# Mutating a helical minibinder against a MarR family protein

The binder covers a mostly helical surface of a MarR family protein from Lactobacillaceae. Aromatic and aliphatic side chains make up much of this surface, with charged and polar groups scattered among them. The binder has 63 residues and lays two helices across it.

Target sequence: MSAKITGKYSEDWEVVTHLSLIYRWIISNLSDFVSGESLNYKVSFDQFLIMYEIATNTNLTGSILAKTMSVSRSAISRQCRLLKENGYVVEEHLQTDQRVKFLSLTKQGQEVLDRLVSRYVEKYHEIESQMGREKVDGLLSFVDQFYTDVIEPSEYEDNKMGRSFLNRVQKMSDAK

Starting binder: GKSPPERLFSILVTGQRVYQELIRDIDDADDDDDDPEEVLRRILPKMIYVALVLFVFYIFILN

In silico complex, binder last:
């Protein structure tokens, strides 16, 4: 939690909290890029990713989507509710088990997704034209290599640490 | 494999996943007595990666 308690924690914790707030703010602003305001649609980047997953996977449930995106089931439920309110997504019951709901795009949702994808591809080609394919490929390859060399090893260590910590937190009711 | 637009899209998807994990790791560290410098060192690789992905977004979104 950002800025949770300054008097209880040292100044160094304030720095960590402030940095995390900055990164959250930056990501939120970039997630709003695909917002429908400039394209007449109200779709965040997270919602764009969810719609894409729904469109490209059959029999997608909220549980599968949460696992795929590495977020909580409640976070997925919240986003899907917003998408349903906007008329982009529906839930259907599996005929063999009425407790199972799978997700699909409405006609309007598919049309919005198609336009968002087209805008994304168009923007990609604009930049590739300006920078040249070699420089773009180098940039993307560098990011991929950083993930492979730095993030993948770190995720192994974090999973060991996080699993132990999560077991303790799970026993405490957390107000996240 | 993947076409260049699909490669960029994969990077964005991975970046969002790592961002979600980063936020969770930061939230979990709030109740920890660890030295803040050691916490930052543990989390820093993910922060740097997310910053790289944000830079890529900036290049492709704001131009």
């Amino acid at each position: 939690m950002s800025a949770k308690i300054t008097g209880k924690y040292s100044e160094d914790w304030e720095v960590v909290t402030h940095l995390s707030l900055i990164y959250r703010w930056i990501i939120s602003n970039l997630s709003d890029f695909v917002s429908g305001e400039s394209l007449n649609y109200k779709v965040s980047f997270d919602q764009f990713l969810i719609m894409y997953e729904i469109a490209t996977n059959t029999n997608l449930t909220g549980s599968i989507l949460a696992k795929t995106m590495s977020v909580s089931r409640s976070a997925i439920s919240r986003q899907c509710r917003l998408l349903k309110e906007n008329g982009y997504v529906v839930e259907e019951h599996l005929q063999t088990d009425q407790r199972v709901k799978f997700l699909s795009l409405t006609k309007q949702g598919q049309e919005v997704l198609d336009r968002l994808v087209s805008r994304y591809v168009e923007k990609y080609h604009e930049i590739e034209s300006q920078m040249g394919r070699e420089k773009v490929d180098g940039l993307l390859s560098f990011v991929d290599q950083f993930y492979t060399d730095v993030i993948e090893p770190s995720e192994y260590e974090d999973n060991k640490m996080g699993r132990s910590f999560l077991n303790r937190v799970q026993k405490m009711s957390d107000a996240k | 494999g993947k076409s260049p637009p699909e490669r960029l899209f994969s990077i964005l998807v991975t970046g969002q996943r790592v961002y979600q994990e980063l936020i969770r790791d930061i939230d979990d560290a709030d109740d920890d007595d660890d030295d803040p410098e050691e916490v930052l060192r543990r989390i820093l690789p993910k922060m740097i990666y997310v910053a790289l992905v944000l830079f890529v977004f900036y290049i492709f979104i704001l131009n």

Every structure and outcome here is a computational prediction, not a measurement. Each step mutates the baseline, the best design so far, and is compared with it. Mutated positions always belong to the binder.

## Step 1: P5->L + D27->R

With P5->L + D27->R, both in helix 1, the design ranks about the same, so the baseline stays. Leucine trades proline's backbone hydrogen bond to target Y120 and contact with Y124 for packing against Y120 and V121. Arginine gives up the salt bridge from D27 to target R24, and the binder repositions. Gains and losses may cancel.

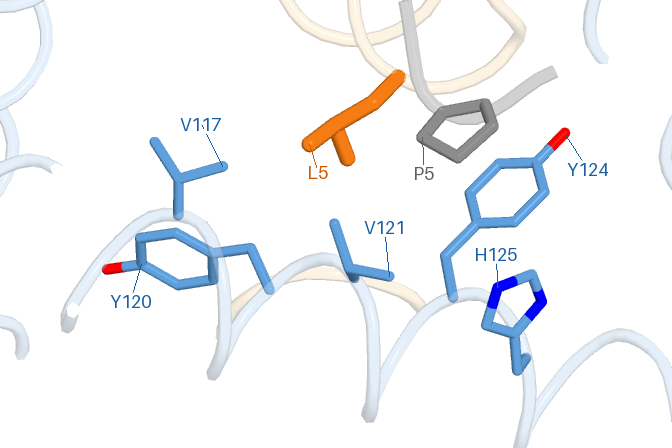
P5->L near target Y120, V121 and Y124, with the old side chain gray, the new one orange and target residues blue. Throughout, dashed lines are the polar contacts of just the one model drawn; the description keeps to bonds found in a majority of the models.

## Step 2: V56->L + F57->I

Predicted affinity is higher with V56->L + F57->I in helix 2, and this becomes the baseline. Valine reaches only target L139, whereas the longer leucine also meets L140 and V143. F57 rests against target L30 and F45, while isoleucine just grazes I26, I27 and L30. The binder resettles, and its Q16 gains a hydrogen bond to target Y23. Fuller hydrophobic packing at 56 could explain the gain, but so could the room freed at 57.

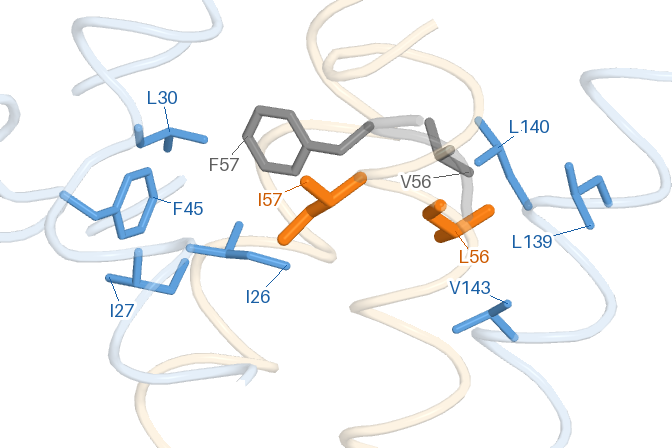
V56->L and F57->I among target I26, L30, F45, L139, L140 and V143.

## Step 3: R7->A + G15->Y

R7->A + G15->Y, in helix 1, ranks worse and is dropped. R7 forms salt bridges with target D137 and D144, hydrogen-bonds to S141 and lies against L140. Alanine keeps none of this. Tyrosine reaches target I27 where glycine only brushed Y23, and the binder moves. Losing the charge pairing is a likely cost, though the added bulk may contribute.

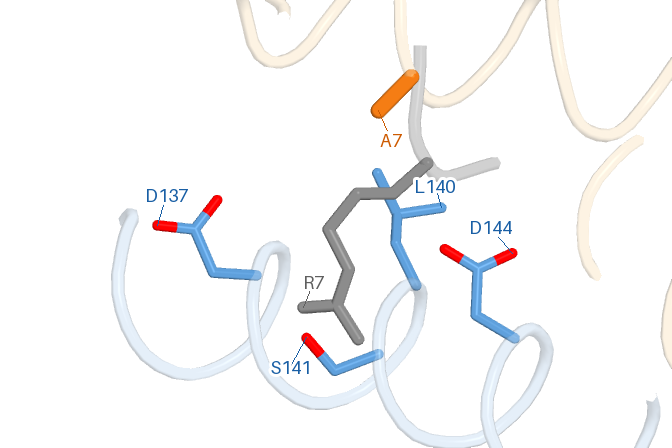
R7->A beside target D137, L140, S141 and D144.

## Step 4: F9->L + F60->Y

Predicted affinity is lower after F9->L + F60->Y, so the baseline stands. In helix 1, leucine still touches target F48 and Y120 and exchanges L49 for Y52, but loses the backbone hydrogen bond to Y120. In helix 2, tyrosine keeps target Y124 and I127, leaves V136 and adds F33, Y120 and K123. Extra neighbors need not mean a better fit: the hydroxyl may be awkward in this largely nonpolar spot, or position 9 may miss its ring.

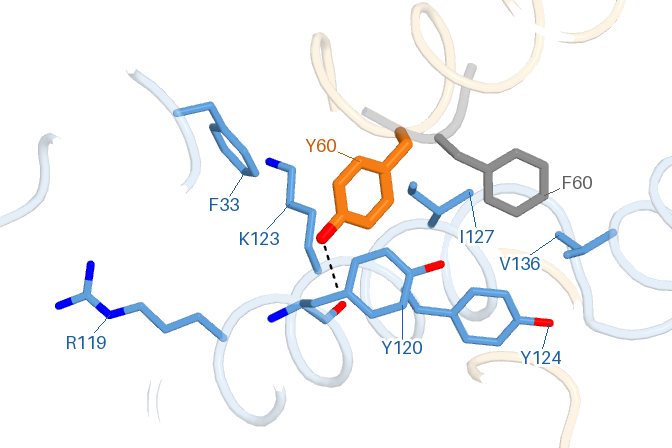
F60->Y among target F33, Y120, K123, Y124, I127 and V136.

## Step 5: I26->V + L56->F

The design carrying I26->V + L56->F ranks worse and is set aside. At the end of helix 1, the shorter valine holds target V16 but loses W13. Phenylalanine meets the same target residues as leucine, L139, L140 and V143, so its ring adds bulk without new partners. Binder Y19 also loses hold of target S20. Either mutation could be responsible.

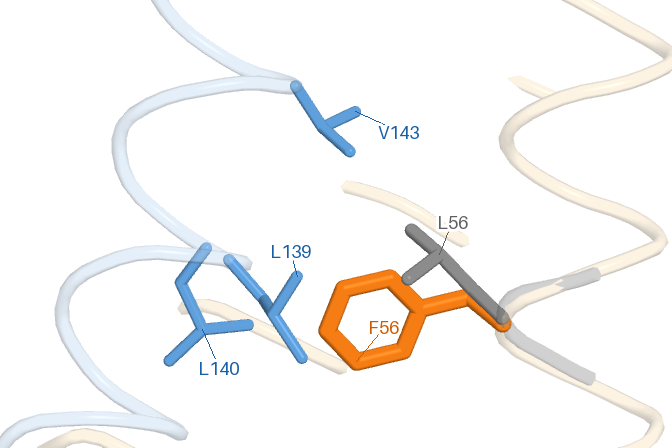
L56->F against target L139, L140 and V143.

## Step 6: Q16->Y + L56->V

Q16->Y + L56->V leaves predicted affinity essentially unchanged and is not kept. In helix 1, tyrosine preserves glutamine's hydrogen bond to target D46, gives up Y23 and F45, and leans on L49 and M69. Valine at 56 retreats to target L139 alone. Either the tyrosine compensates, or leucine's extra reach matters less than step 2 suggests.

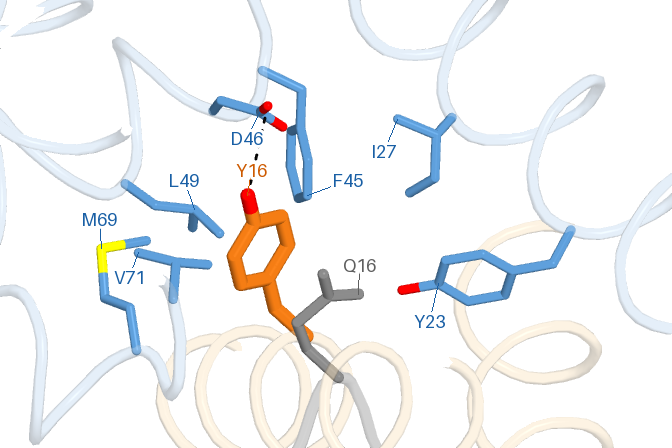
Q16->Y near target Y23, F45, D46, L49 and M69.

## Step 7: G15->V + E37->Y

No clear change in rank follows G15->V + E37->Y, and the baseline holds. Valine finds no lasting partner in place of glycine's faint contact with target Y23. In helix 2, tyrosine loses glutamate's hydrogen bond and packing with target Y9, which suggests that this interaction is dispensable.

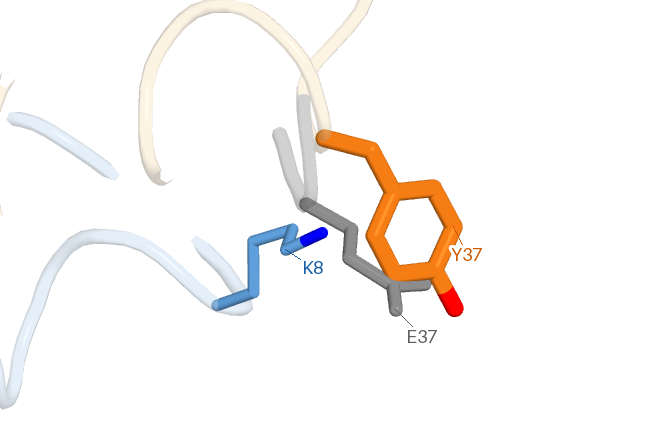
E37->Y near target K8, with the old binder laid onto the new pose.

## Step 8: E6->M + E21->D

E6->M + E21->D, in helix 1, ranks level with the baseline and is not adopted. Methionine settles against target Y52 and Y120, where glutamate had no regular partner. Aspartate hydrogen-bonds to target S70 but, like glutamate, puts negative charge near E155. Meanwhile binder V18 and Y19 lose contacts, perhaps offsetting the additions.

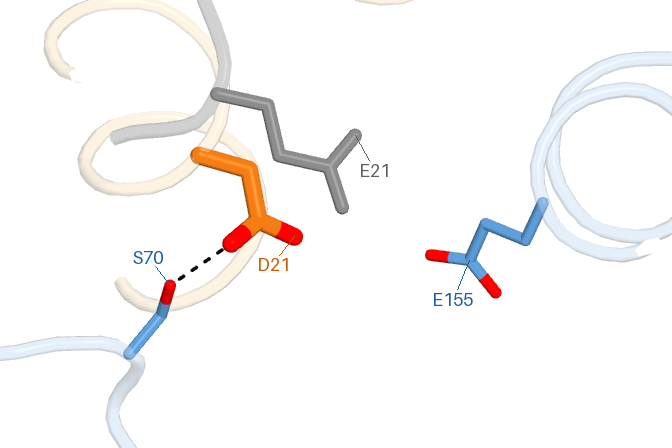
E21->D near target S70 and E155.

## Step 9: Q20->N + I61->F

Q20->N + I61->F ranks better, and both mutations enter the baseline. In helix 1, Q20 has no consistent partner, while the shorter asparagine hydrogen-bonds to the backbone of target M69 and touches V71. In helix 2, phenylalanine keeps isoleucine's target neighbors L30, F33 and Y120, loses V34, and lies against K123 in place of a backbone hydrogen bond. A well-placed amide and a ring among aromatics are both plausible gains, and this step cannot separate them.

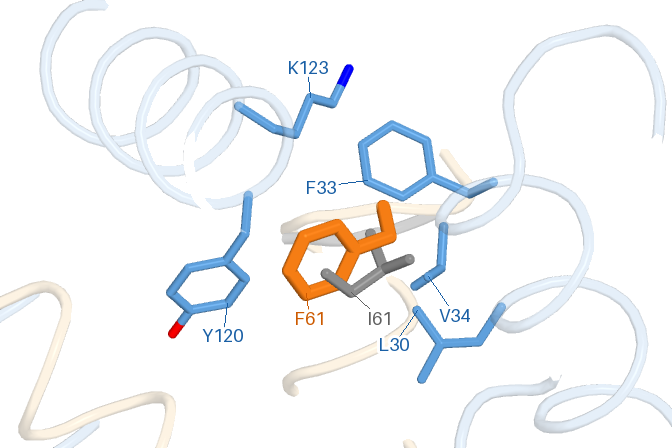
I61->F among target L30, F33, V34, Y120 and K123.

## Step 10: D27->N + D30->L

Predicted affinity holds steady with D27->N + D30->L, so neither is carried forward. Both lie late in helix 1. Position 27 now makes no lasting target contact with either side chain. Leucine replaces the hydrogen bonds from D30 to target S2 with nonpolar contact at I5, apparently an even trade.

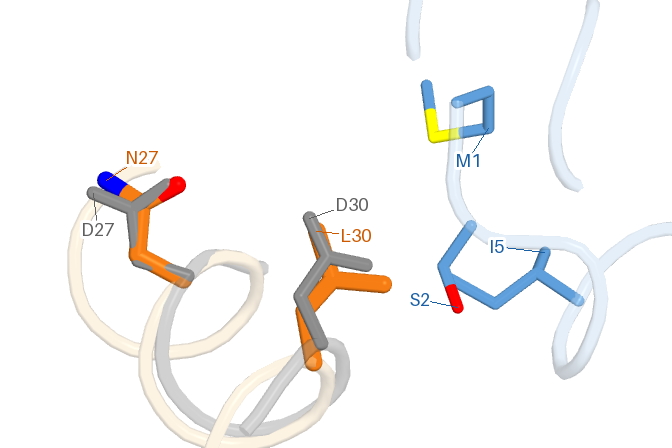
D30->L and D27->N, with target M1, S2 and I5.

## Step 11: R7->T + L56->Y

R7->T + L56->Y ranks far worse and is discarded. Threonine retains target L140 but cannot replace arginine's bonds to D137, S141 and D144. Tyrosine also touches L140, loses V143 and brings a polar hydroxyl to a hydrophobic patch. Nearby, binder P5 and L8 lose contacts. The large drop may reflect two disruptions converging around target L140.

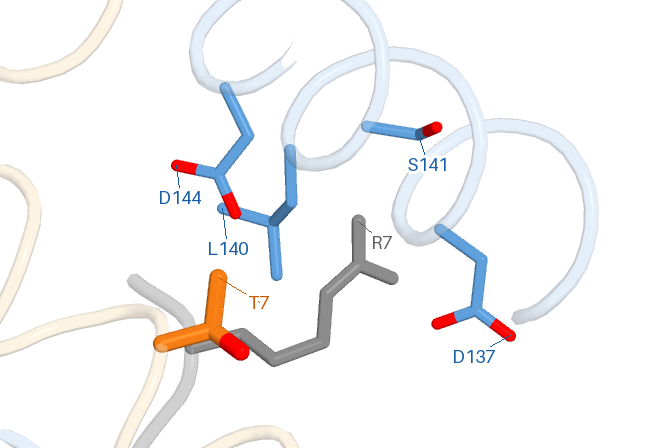
R7->T beside target D137, L140, S141 and D144.

## Step 12: P4->W + R17->H

With P4->W + R17->H in helix 1, predicted affinity is lower, and the baseline remains. Despite its size, tryptophan only skims target Y124, against which proline sits. Histidine, shorter than arginine and mostly neutral, loses the salt bridge to target E155 and the hydrogen bond to Y147. Binder N20 also lets go of target M69 and V71. The broken polar network is a plausible cause, though not an isolated one.

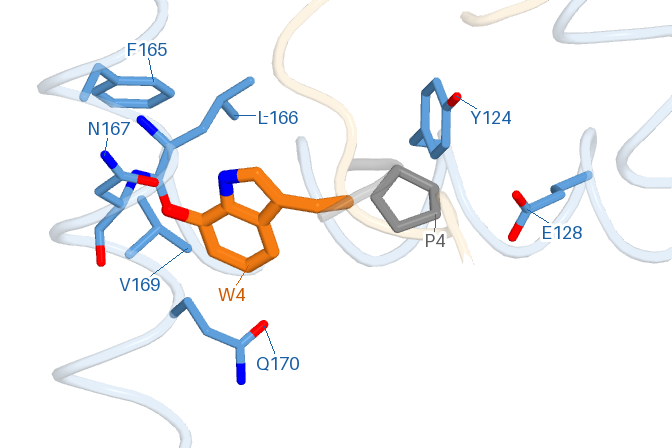
P4->W near target Y124 and E128.

## Step 13: P45->A + L56->F

P45->A + L56->F, in helix 2, ranks worse and is not retained. Proline's ring rests on target V150, which alanine hardly reaches. Phenylalanine touches target L139 and L140 but loses V143. Every aromatic tried at 56 has accompanied a drop, suggesting limited room, although each came with another mutation.

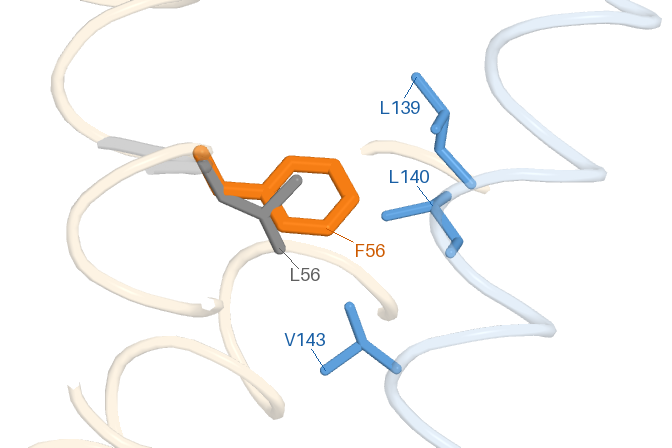
L56->F beside target L139, L140 and V143.

## Step 14: D27->N + D34->E

D27->N + D34->E makes no appreciable difference to the rank, and the baseline is kept. Neither position 27 nor position 34, in the connecting loop, engages the target persistently before or after, so these conservative mutations probably have little to disturb.

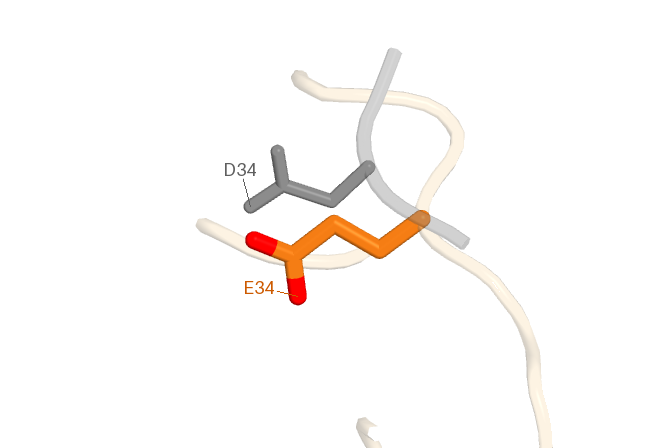
D34->E, with no target residue close enough to be drawn.

## Step 15: I57->F + F61->I

Restoring two starting residues with I57->F + F61->I gives lower predicted affinity, so the baseline stays. Position 57 moves from target I26 and L30 to V34 and F45. Position 61 keeps only target Y120, losing L30, F33 and K123. The binder shifts, and its Q16 and Y19 lose contacts with target Y23. Because L56 and N20 remain, the 57/61 pair itself matters: the ring seems better placed at 61.

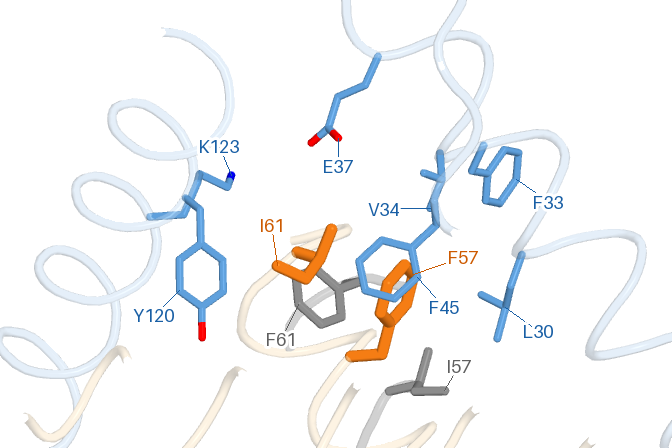
F61->I and I57->F among target L30, F33, V34, F45, Y120 and K123.

## Step 16: D30->L + D34->E

After D30->L + D34->E, the design ranks much as before and is not kept. Leucine again gives up the hydrogen bonds to target S2, this time touching W13, and loop position 34 stays unengaged. This edge of the interface appears to accept polar or nonpolar contact.

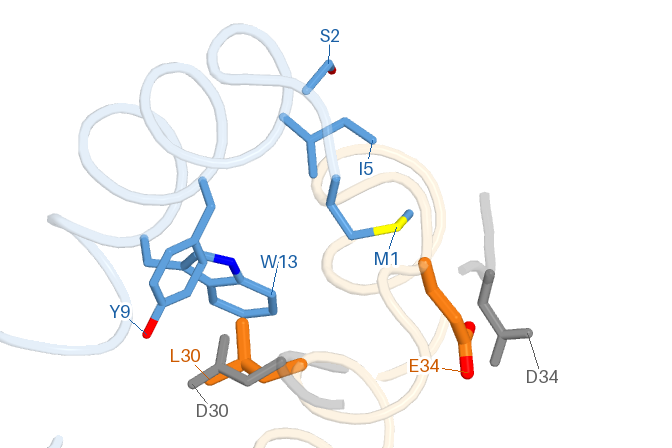
D30->L and D34->E, with target S2, I5, Y9 and W13.

## Step 17: L40->H + I48->V

Predicted affinity is about the same with L40->H + I48->V in helix 2, leaving the baseline in place. Histidine keeps target Y9 and D12 and loses W13, but a new hydrogen bond to D12 may compensate. Valine, though smaller than isoleucine, still reaches target F146.

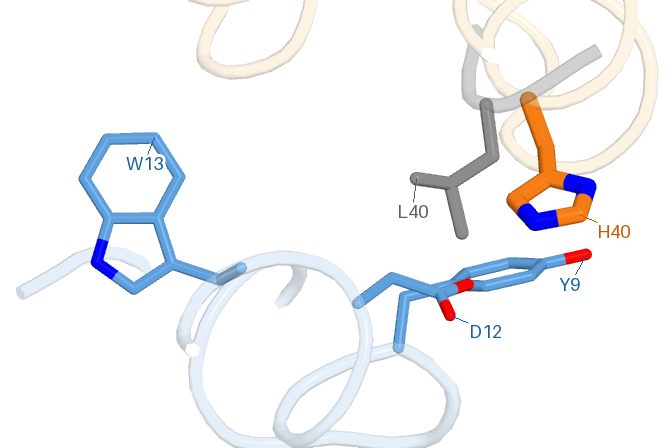
L40->H beside target Y9, D12 and W13.

## Step 18: R24->N + N63->S

R24->N + N63->S ranks alongside the baseline and does not replace it. In helix 1, asparagine preserves arginine's hydrogen bond to the backbone of target S70 but not to its side chain, so the charge seems unnecessary here. At the binder's C-terminus, a glancing contact with target K123 becomes an equally faint one with I127.

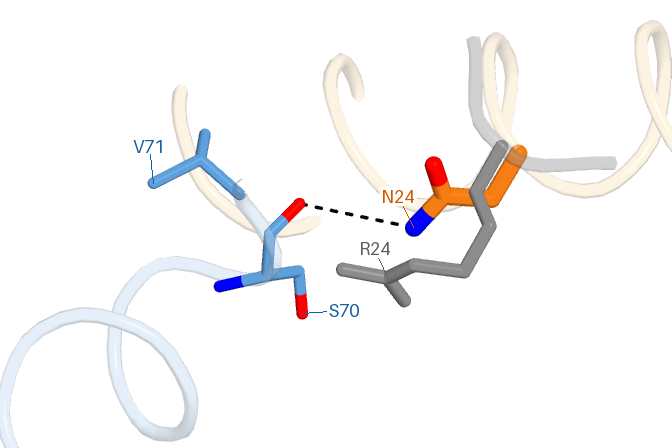
R24->N near target S70 and V71.

## What this target wants from a binder

The best design comes from step 9. It carries Q20->N + V56->L + F57->I + I61->F and ranks far better than the start, with a confidently predicted interface.

Final binder: GKSPPERLFSILVTGQRVYNELIRDIDDADDDDDDPEEVLRRILPKMIYVALVLFLIYIFFLN

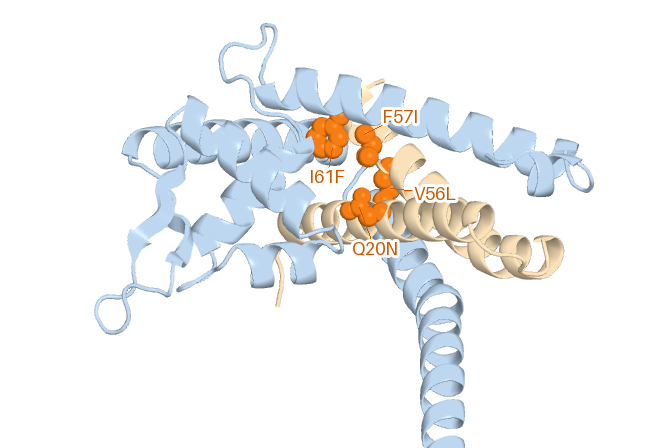
The final complex, with the target pale blue, the binder pale orange and side chains that differ from the start as orange spheres.

Since mutations come in pairs, preferences at single positions are inferences. On helix 2, the predictions favor hydrophobic side chains of the proper size: a medium aliphatic such as leucine at 56 against target L140 and V143, isoleucine at 57 against I26 and L30, and phenylalanines at 60 and 61 around target Y124 and F33.

On helix 1, they favor arginine at 7 for target D137 and D144, arginine at 17 for E155 and Y147, phenylalanine at 9 near F48 and Y120, and asparagine at 20 for the M69 backbone. Binder L8, I11, Y49 and L52 also line the interface but are untested.

The predictions argue against removing either arginine, putting an aromatic at 56, or moving the ring from 61 back to 57. Binder positions 24, 27, 30, 34, 37, 40, 48 and 63 tolerate the mutations tried, with no clear gain in predicted affinity.